# Tuning an antibody Fv against a DUF2283 domain-containing protein

Our target is a DUF2283 domain-containing protein, or possibly one domain of it.

Target sequence: MNSVRITYDSEGDTLYISFGQPRGGTGYQISDQILLRLEPAGCVPVGLTIFNFLHHINSGQGIELDDVDDDLATALASKPVSQFLRVRKHNGKLAAYLREPSLREAVST

Starting Fv, numbered sequentially along each chain: VH: QVQLVQSGAEVKKPGSSVKVSCKASGYTSTNYWINWVRQAPGQGLEWIGQIYAGNGDTNYNAKFQGRVTITVDKSTTTAYMELSSLRSEDTAVYFCAGTKGRYPYFPLRYWGQGTTVTVSS VL: DIQMTQSPSSLSASVGDRVTITCKASQDIDEFLAWYQQKPGKAPKFLIYYAFILKWGVPDRFSGSGSGTDFTLTISSLQPEDFATYFCQQYDEFPFTFGQGTKLEIK

Structure prediction before any mutation:
């Protein structure tokens, strides 16, 4: 899990992150702003899509997540995803915070 | 439902080897790791290493490197841990423990019942 | 290797009590910390990962908190089945390491 590819669509303000080799995966919309793709057979993240990226990173606010099952929570809490999202608990729900310096740097050049 | 069933208790002499088995059932693919952890009498837990069921990749605790070999037989879905040059301080309960997925840094979700290994002269 | 130190080593409490067990890592492990419960003669039981996420099916009287080096397991209202030994474990880097355990006994 050493190669990470980041692509930014400036027209849609959408950030795409791929973990490892290109592959298929199942997408789970875990909030209006975050789609997490997993390998079909487990809790291994293969990609992450962040909608309205600059809008959210400029606000600095956490993104409240929908209720997620154990596999999704495990993937969110994994090291590859944790490089870009930090998960916290707010009012009994999970929330994700964009890791500002690494993500803002990824799109500024 | 994932279940891990281990082989029975072993009594061994110093200098010999032991091979403990861990049969996995309920996994829907080979995308998982089997870890080995031991617990000496009245003591805490010590991680020995892990193996990926998909391709046999291993990570070992350096403390055991040179004495331990972890293998997996995909046709029987059984992992093995062999510890050689046994000493009395190797007397412990040996557990296998499984993850879900092929990422190696996951918590130990499923546990076998344990295998008691006694090393006595 | 990352050293994991639990406090206290043992604890006496009564049913209905609120108990807190701490775990300290020798270096920053972010949130990559799990908690396990073990009863005598049994395998450990997985309770919590990522410092605070309960495995599905674990009663919500269990909670975890912490980040970095200092972590806490809390049982809000102790039940008879909770008397056991509790272990923390880091999974930030190899070798995986465990705390020495906290034995929770009936008072």
């Amino acid at each position: 899990m050493n190669s990470v590819r980041i692509t930014y669509d400036s027209e849609g303000d959408t950030l795409y992150i791929s973990f490892g080799q290109p592959r298929g995966g199942t997408g789970y919309q875990i909030s209006d702003q975050i789609l997490l793709r997993l390998e079909p057979a487990g809790c291994v993240p293969v990609g992450l899509t962040i909608f309205n990226f600059l809008h959210h990173i400029n606000s600095g606010q956490g993104i409240e997540l929908d209720d997620v099952d154990d596999d999704l929570a495990t993937a969110l809490a994994s090291k590859p995803v944790s490089q870009f999202l930090r998960v916290r608990k707010h009012n009994g729900k999970l929330a994700a915070y964009l890791r500002e310096p690494s993500l803002r740097e990824a799109v500024s050049t | 439902q994932v279940q891990l069933v281990q082989s029975g208790a072993e009594v061994k002499k110093p200098g010999s080897s032991v091979k403990v088995s861990c049969k996995a059932s309920g996994y829907t693919s080979t995308n998982y790791w089997i870890n080995w952890v031991r617990q000496a009498p009245g003591q805490g837990l010590e991680w020995i290493g892990q193996i990926y069921a998909g391709n046999g990749d291993t990570n070992y605790n350096a403390k055991f490197q040179g004495r331990v070999t972890i293998t997996v037989d995909k046709s029987t879905t059984t992992a093995y841990m062999e510890l050689s040059s046994l000493r009395s301080e190797d007397t412990a309960v040996y557990f296998c423990a499984g993850t879900k997925g092929r990422y190696p840094y996951f918590p130990l979700r499923y546990w076998g019942q344990g295998t008691t290994v006694t090393v006595s002269s | 290797d990352i050293q994991m130190t639990q406090s206290p080593s043992s604890l006496s409490a009564s049913v209905g009590d609120r108990v807190t067990i701490t775990c300290k890592a020798s270096q920053d492990i972010d949130e990559f910390l799990a908690w396990y419960q073990q009863k005598p003669g049994k395998a450990p039981k997985f309770l919590i990962y990522y410092a605070f996420i309960l495995k599905w099916g674990v009663p919500d009287r269990f909670s975890g908190s912490g980040s970095g080096t200092d972590f806490t397991l809390t049982i809000s209202s102790l039940q008879p089945e909770d008397f056991a030994t509790y272990f923390c474990q880091q999974y930030d880097e190899f070798p995986f390491t465990f705390g020495q355990g906290t034995k929770l006994e009936i008072k």

Every structure and outcome here comes from a model's prediction rather than an experiment.

## Trial 1: H:N31S and H:Y103L

We begin with two heavy-chain swaps, H:N31S and H:Y103L, and the pair ranks higher than the start. (H: and L: mark the antibody's chains; unprefixed residues are the target's.)

H:Asn31 only grazes Glu39 and Ala41, and serine makes no lasting contact. In CDR-H3, H:Tyr103 lies against Lys79 and Pro80, whereas leucine meets Val44 and Pro80, a natural nonpolar match. H:Tyr105 picks up Lys79, and H:Lys100 gains a salt bridge to Asp70. We cannot credit either swap alone, so both enter the reference, our best design so far.

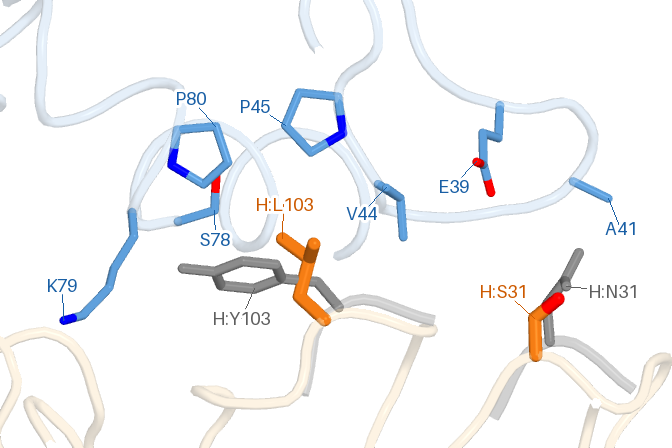
H:Y103L and H:N31S near Glu39, Ala41, Val44, Lys79 and Pro80, with old side chains gray, new ones orange and target residues blue. In every panel, a dashed line is a polar contact in that particular model; only those that persist from model to model count as bonds in the text.

## Trial 2: L:Y50D

L:Y50D, in CDR-L2, is predicted to be very harmful. The tyrosine rests on Ala77 in a target helix; with aspartate, the model cannot place the antibody confidently. A short, charged group probably makes a poor cover for that methyl side chain. We keep tyrosine.

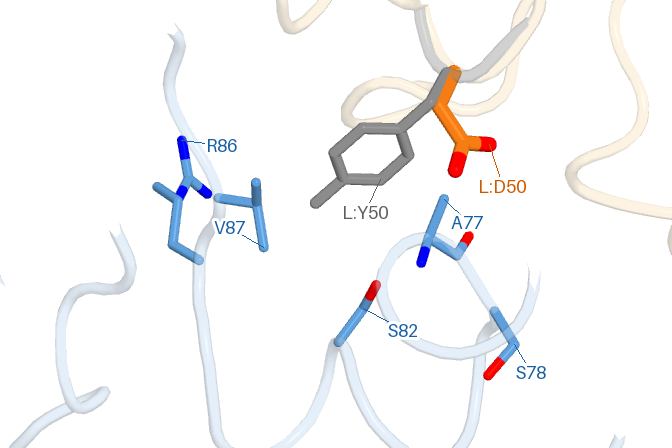
L:Y50D, overlaid on the earlier design's pose, near Ala77, Ser82 and Val87.

## Trial 3: L:F32K

In CDR-L1, L:F32K is expected to reduce affinity sharply. L:Phe32 sits against Lys79 and Ser82, while the variant has no reliable pose. Losing the ring may be enough to explain this, and a positive charge beside Lys79 could add repulsion.

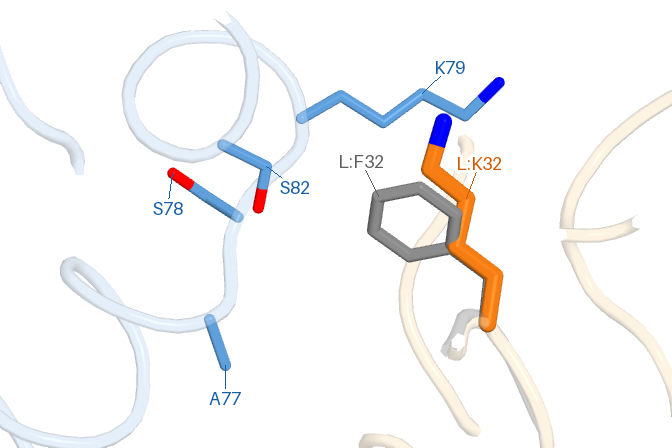
L:F32K, overlaid on the earlier design's pose, near Lys79 and Ser82.

## Trial 4: L:Y50A

L:Y50A underperforms badly in silico. Again we get no trustworthy complex. Alanine brings no charge, so simply removing the ring that covers Ala77 appears costly.

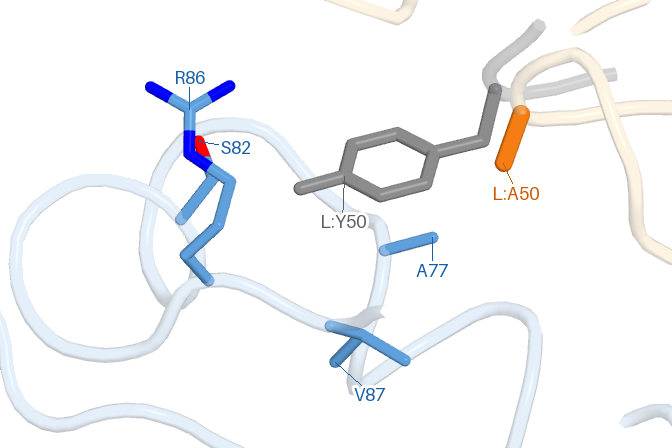
L:Y50A near Ala77, Ser82, Arg86 and Val87.

## Trial 5: L:F52I

Next, L:F52I is predicted to boost binding. L:Phe52 spreads across Val87, Arg88 and Lys89 on a target strand. Isoleucine keeps the Arg88 contact and forms a backbone hydrogen bond with Lys89, while L:Gly66 gains one with Arg88. Perhaps the smaller side chain lets the antibody settle closer to the strand. This becomes our reference.

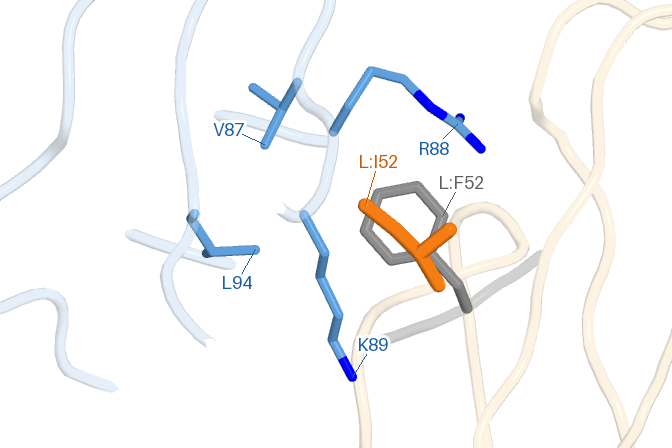
L:F52I beside Val87, Arg88 and Lys89.

## Trial 6: H:G101Q and L:Y50L

Together, H:G101Q and L:Y50L rank far lower. In the reference, H:Gly101 just brushes Cys43, and L:Tyr50 covers Ala77 and Val87. The variant's placement is uncertain. Losing the ring is a plausible culprit, but glutamine could also crowd CDR-H3, and we cannot separate the two. Neither stays.

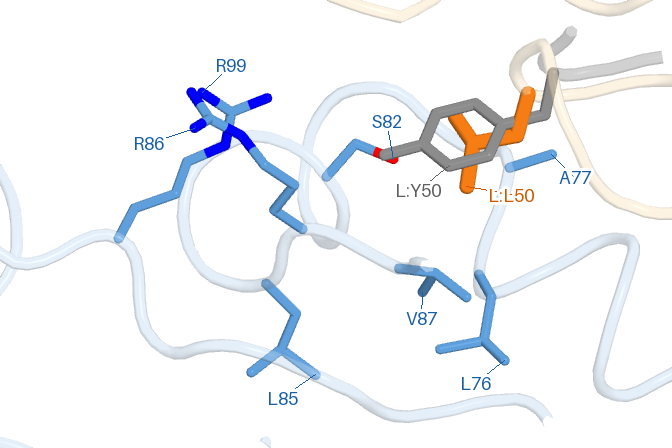
L:Y50L near Ala77, Ser82 and Val87.

## Trial 7: H:L103N

A steep drop in rank follows H:L103N. Leucine's contacts with Val44 and Pro80 give way to a complex the model cannot settle on. Asparagine is similar in size but polar, which suggests that this patch favors a hydrophobic partner.

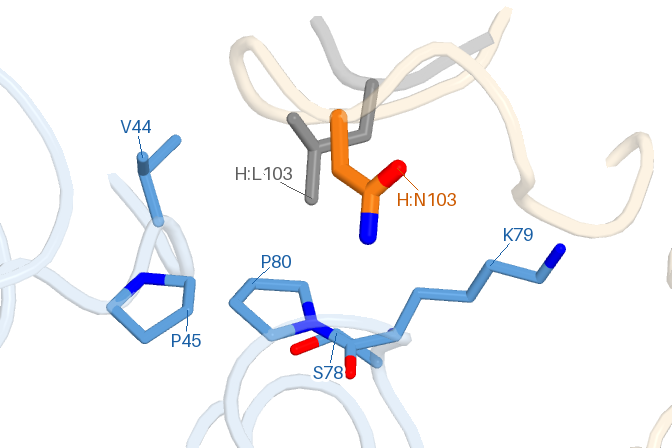
H:L103N near Val44 and Pro80.

## Trial 8: H:R102G

H:R102G is expected to enhance affinity greatly. The arginine forms a salt bridge with Glu39 and touches Val44, but it also sits near the like charge of Arg23. Glycine instead makes a backbone-to-backbone hydrogen bond with Gly42 in a target loop. H:Lys100 now also leans on Asp70, and H:Phe106 on Cys43.

Relieved repulsion and a closer backbone fit seem to outweigh the lost salt bridge. We have a new reference.

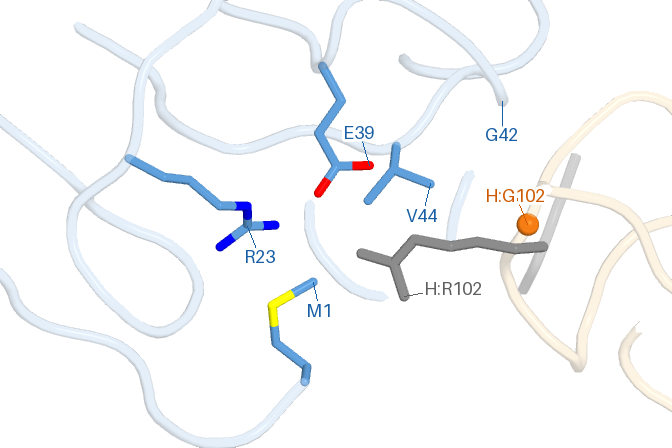
H:R102G near Arg23, Glu39, Gly42 and Val44.

## Trial 9: L:Y91F

In CDR-L3, L:Y91F is predicted to diminish binding. Either ring only skims Lys79, so local contacts do not explain the result. Elsewhere, the light chain gains contacts with Arg88, Lys89 and Ala73, but H:Gly102 loses its bond to Gly42 and H:Lys100 its packing against Asp70. The hydroxyl may help indirectly, and we retain it.

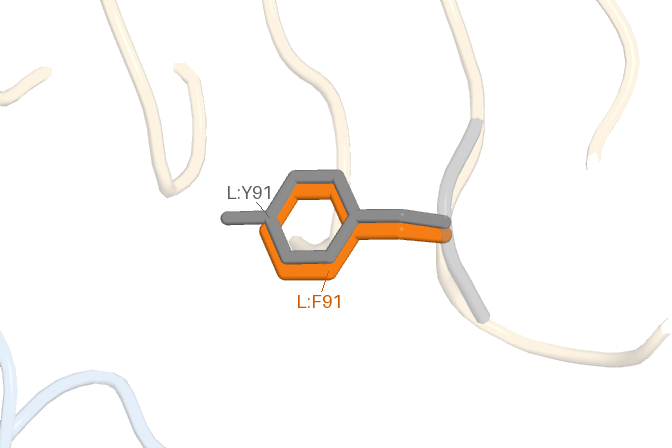
L:Y91F, with no target residue near enough to draw.

## Trial 10: H:L103F

With H:L103F, the design ranks far below the reference. Phenylalanine keeps Pro80 and reaches Met1 and Lys79, but gives up Val44, much like the original tyrosine. Hydrophobicity alone seems insufficient; leucine's branched shape probably fits better between Val44 and Pro80.

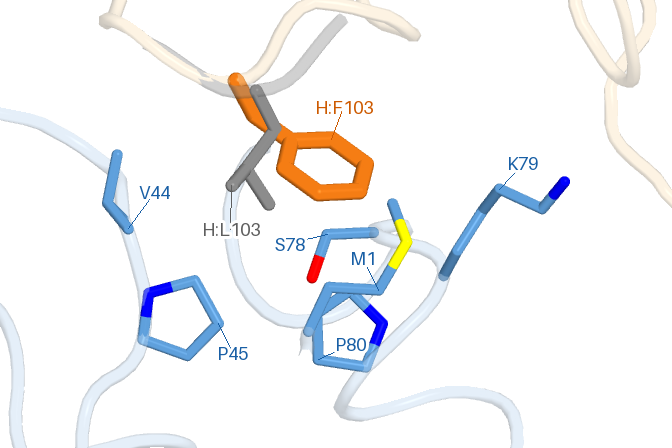
H:L103F near Met1, Val44, Lys79 and Pro80.

## Trial 11: L:Y50H

L:Y50H is predicted to be harmless, ranking about level with the reference. Tyrosine now contacts Ala77 and Val87 and hydrogen-bonds to Ser82; histidine rests on Ala77 and bonds to its backbone. L:Ile52 picks up Val87 and L:Glu31 pairs with Arg88, while hydrogen bonds from H:Arg109 to Thr74 and L:Ser67 to Arg86 disappear.

Given the other swaps here, a flat ring with a polar group seems to be what matters. With no clear gain, tyrosine stays.

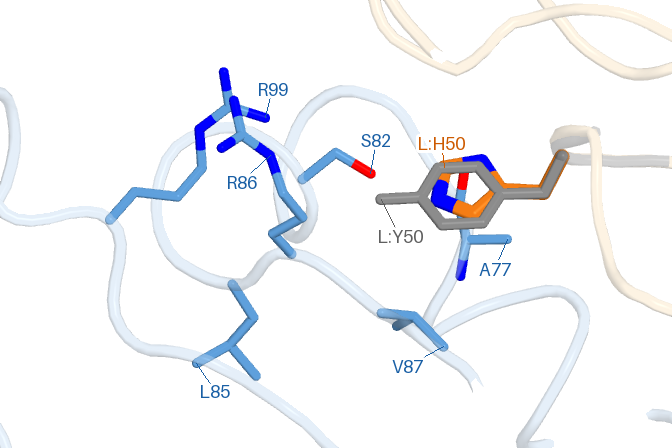
L:Y50H near Ala77, Ser82 and Val87.

## Trial 12: L:Y49N

The framework swap L:Y49N underperforms in silico. L:Tyr49 lies along Ala73, Thr74 and Ala77 and hydrogen-bonds to the Thr74 backbone. Asparagine hardly reaches this helix, and the H:Gly102–Gly42 and H:Arg109–Thr74 bonds also vanish. The large ring may brace the wider interface, so we keep it.

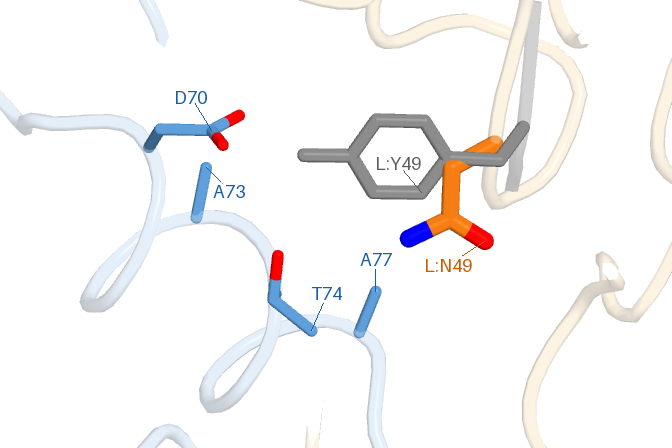
L:Y49N beside Ala73, Thr74 and Ala77.

## Trial 13: L:Y49R and L:L54V

Combining L:Y49R with L:L54V is expected to reduce affinity. Arginine reaches Ala73 and Ala77 and forms a salt bridge with Asp70, but drops tyrosine's hold on Thr74. Valine loses leucine's faint contact with Lys89. The same heavy-chain bonds to Gly42 and Thr74 go missing. The new salt bridge apparently cannot compensate, though we cannot divide the blame. Both swaps are set aside.

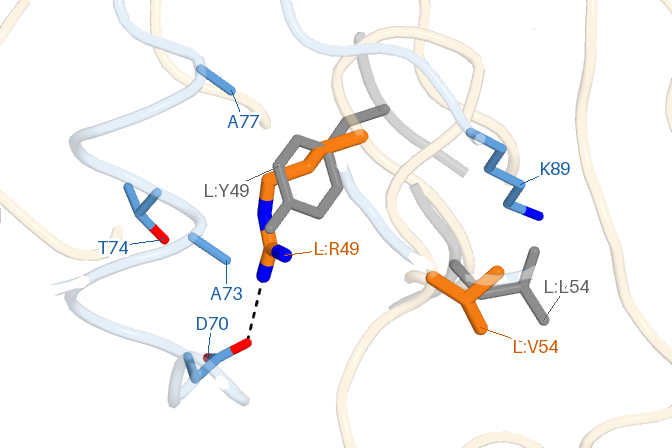
L:Y49R and L:L54V near Asp70, Ala73, Thr74, Ala77 and Lys89.

## Trial 14: L:Y91W

L:Y91W ranks lower than the reference. Where tyrosine only skims Lys79, tryptophan reaches Ala77, and new contacts appear elsewhere with Thr74 and Arg86. However, H:Gly102 loses its bond to Gly42, and H:Phe106 leaves Cys43. As with phenylalanine, replacing this tyrosine may disturb how CDR-H3 sits.

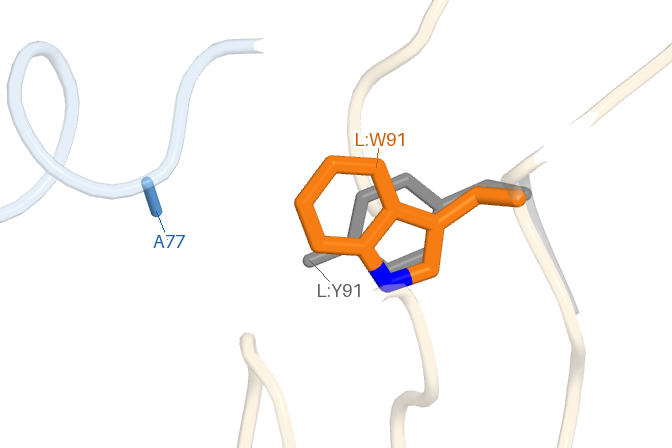
L:Y91W beside Ala77.

## Trial 15: L:F32P

L:F32P is predicted to diminish binding severely, and no dependable pose emerges. Proline probably cannot cover Lys79 and Ser82 as phenylalanine does, and it may distort CDR-L1. Along with the lysine result, this points to a need for the aromatic ring.

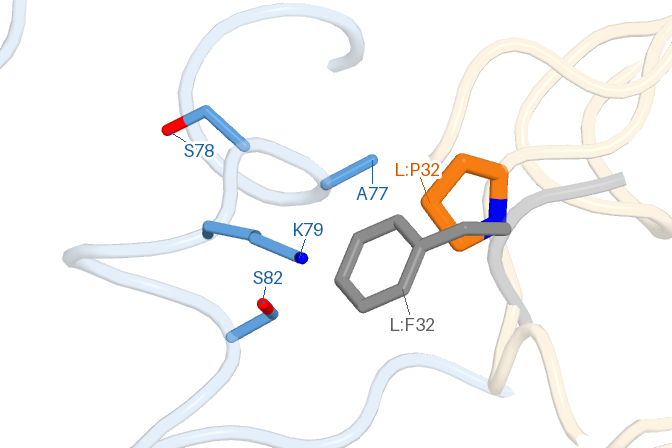
L:F32P near Lys79 and Ser82.

## What this target wants

The best design comes from trial 8 and carries H:N31S, H:R102G, H:Y103L and L:F52I. It ranks far above the start, with a confidently predicted interface.

Final sequence: VH: QVQLVQSGAEVKKPGSSVKVSCKASGYTSTSYWINWVRQAPGQGLEWIGQIYAGNGDTNYNAKFQGRVTITVDKSTTTAYMELSSLRSEDTAVYFCAGTKGGLPYFPLRYWGQGTTVTVSS VL: DIQMTQSPSSLSASVGDRVTITCKASQDIDEFLAWYQQKPGKAPKFLIYYAIILKWGVPDRFSGSGSGTDFTLTISSLQPEDFATYFCQQYDEFPFTFGQGTKLEIK

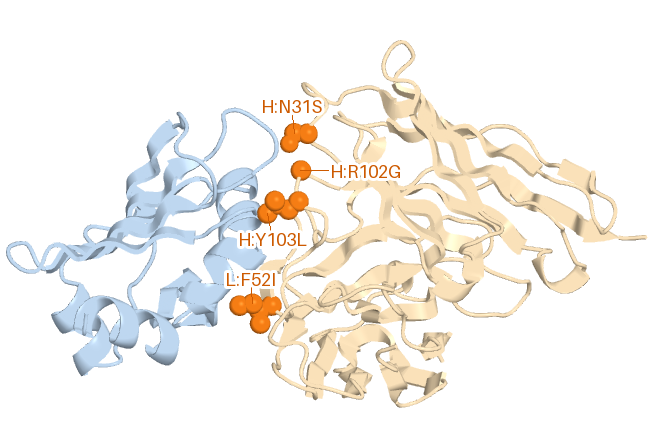
The final complex, with the target pale blue, the binder pale orange and side chains that differ from the start as orange spheres.

The predictions favor aromatic cover over the target surface from Ala73 to Ser82: L:Tyr49, L:Phe32, and tyrosine or histidine at L:50. In CDR-H3, they favor glycine at H:102 beside Gly42 and leucine at H:103 against Val44 and Pro80. Isoleucine at L:52 suits the strand at Arg88 and Lys89, and L:91 does best as tyrosine despite little direct contact.

Other interface residues go untested here. H:Tyr105 meets Lys79, and H:Phe106 meets Cys43, Thr74 and Ser78. H:Lys100 pairs with Asp70 and Asp71, H:Arg109 with Asp70, L:Glu31 with Arg86 and Arg99, and L:Asp92 with Lys79.

The predictions argue against removing the rings at L:32, L:49 or L:50, putting asparagine or phenylalanine at H:103, or keeping a positive charge near Arg23. They also discourage gaining contacts at the expense of CDR-H3's backbone bond to Gly42.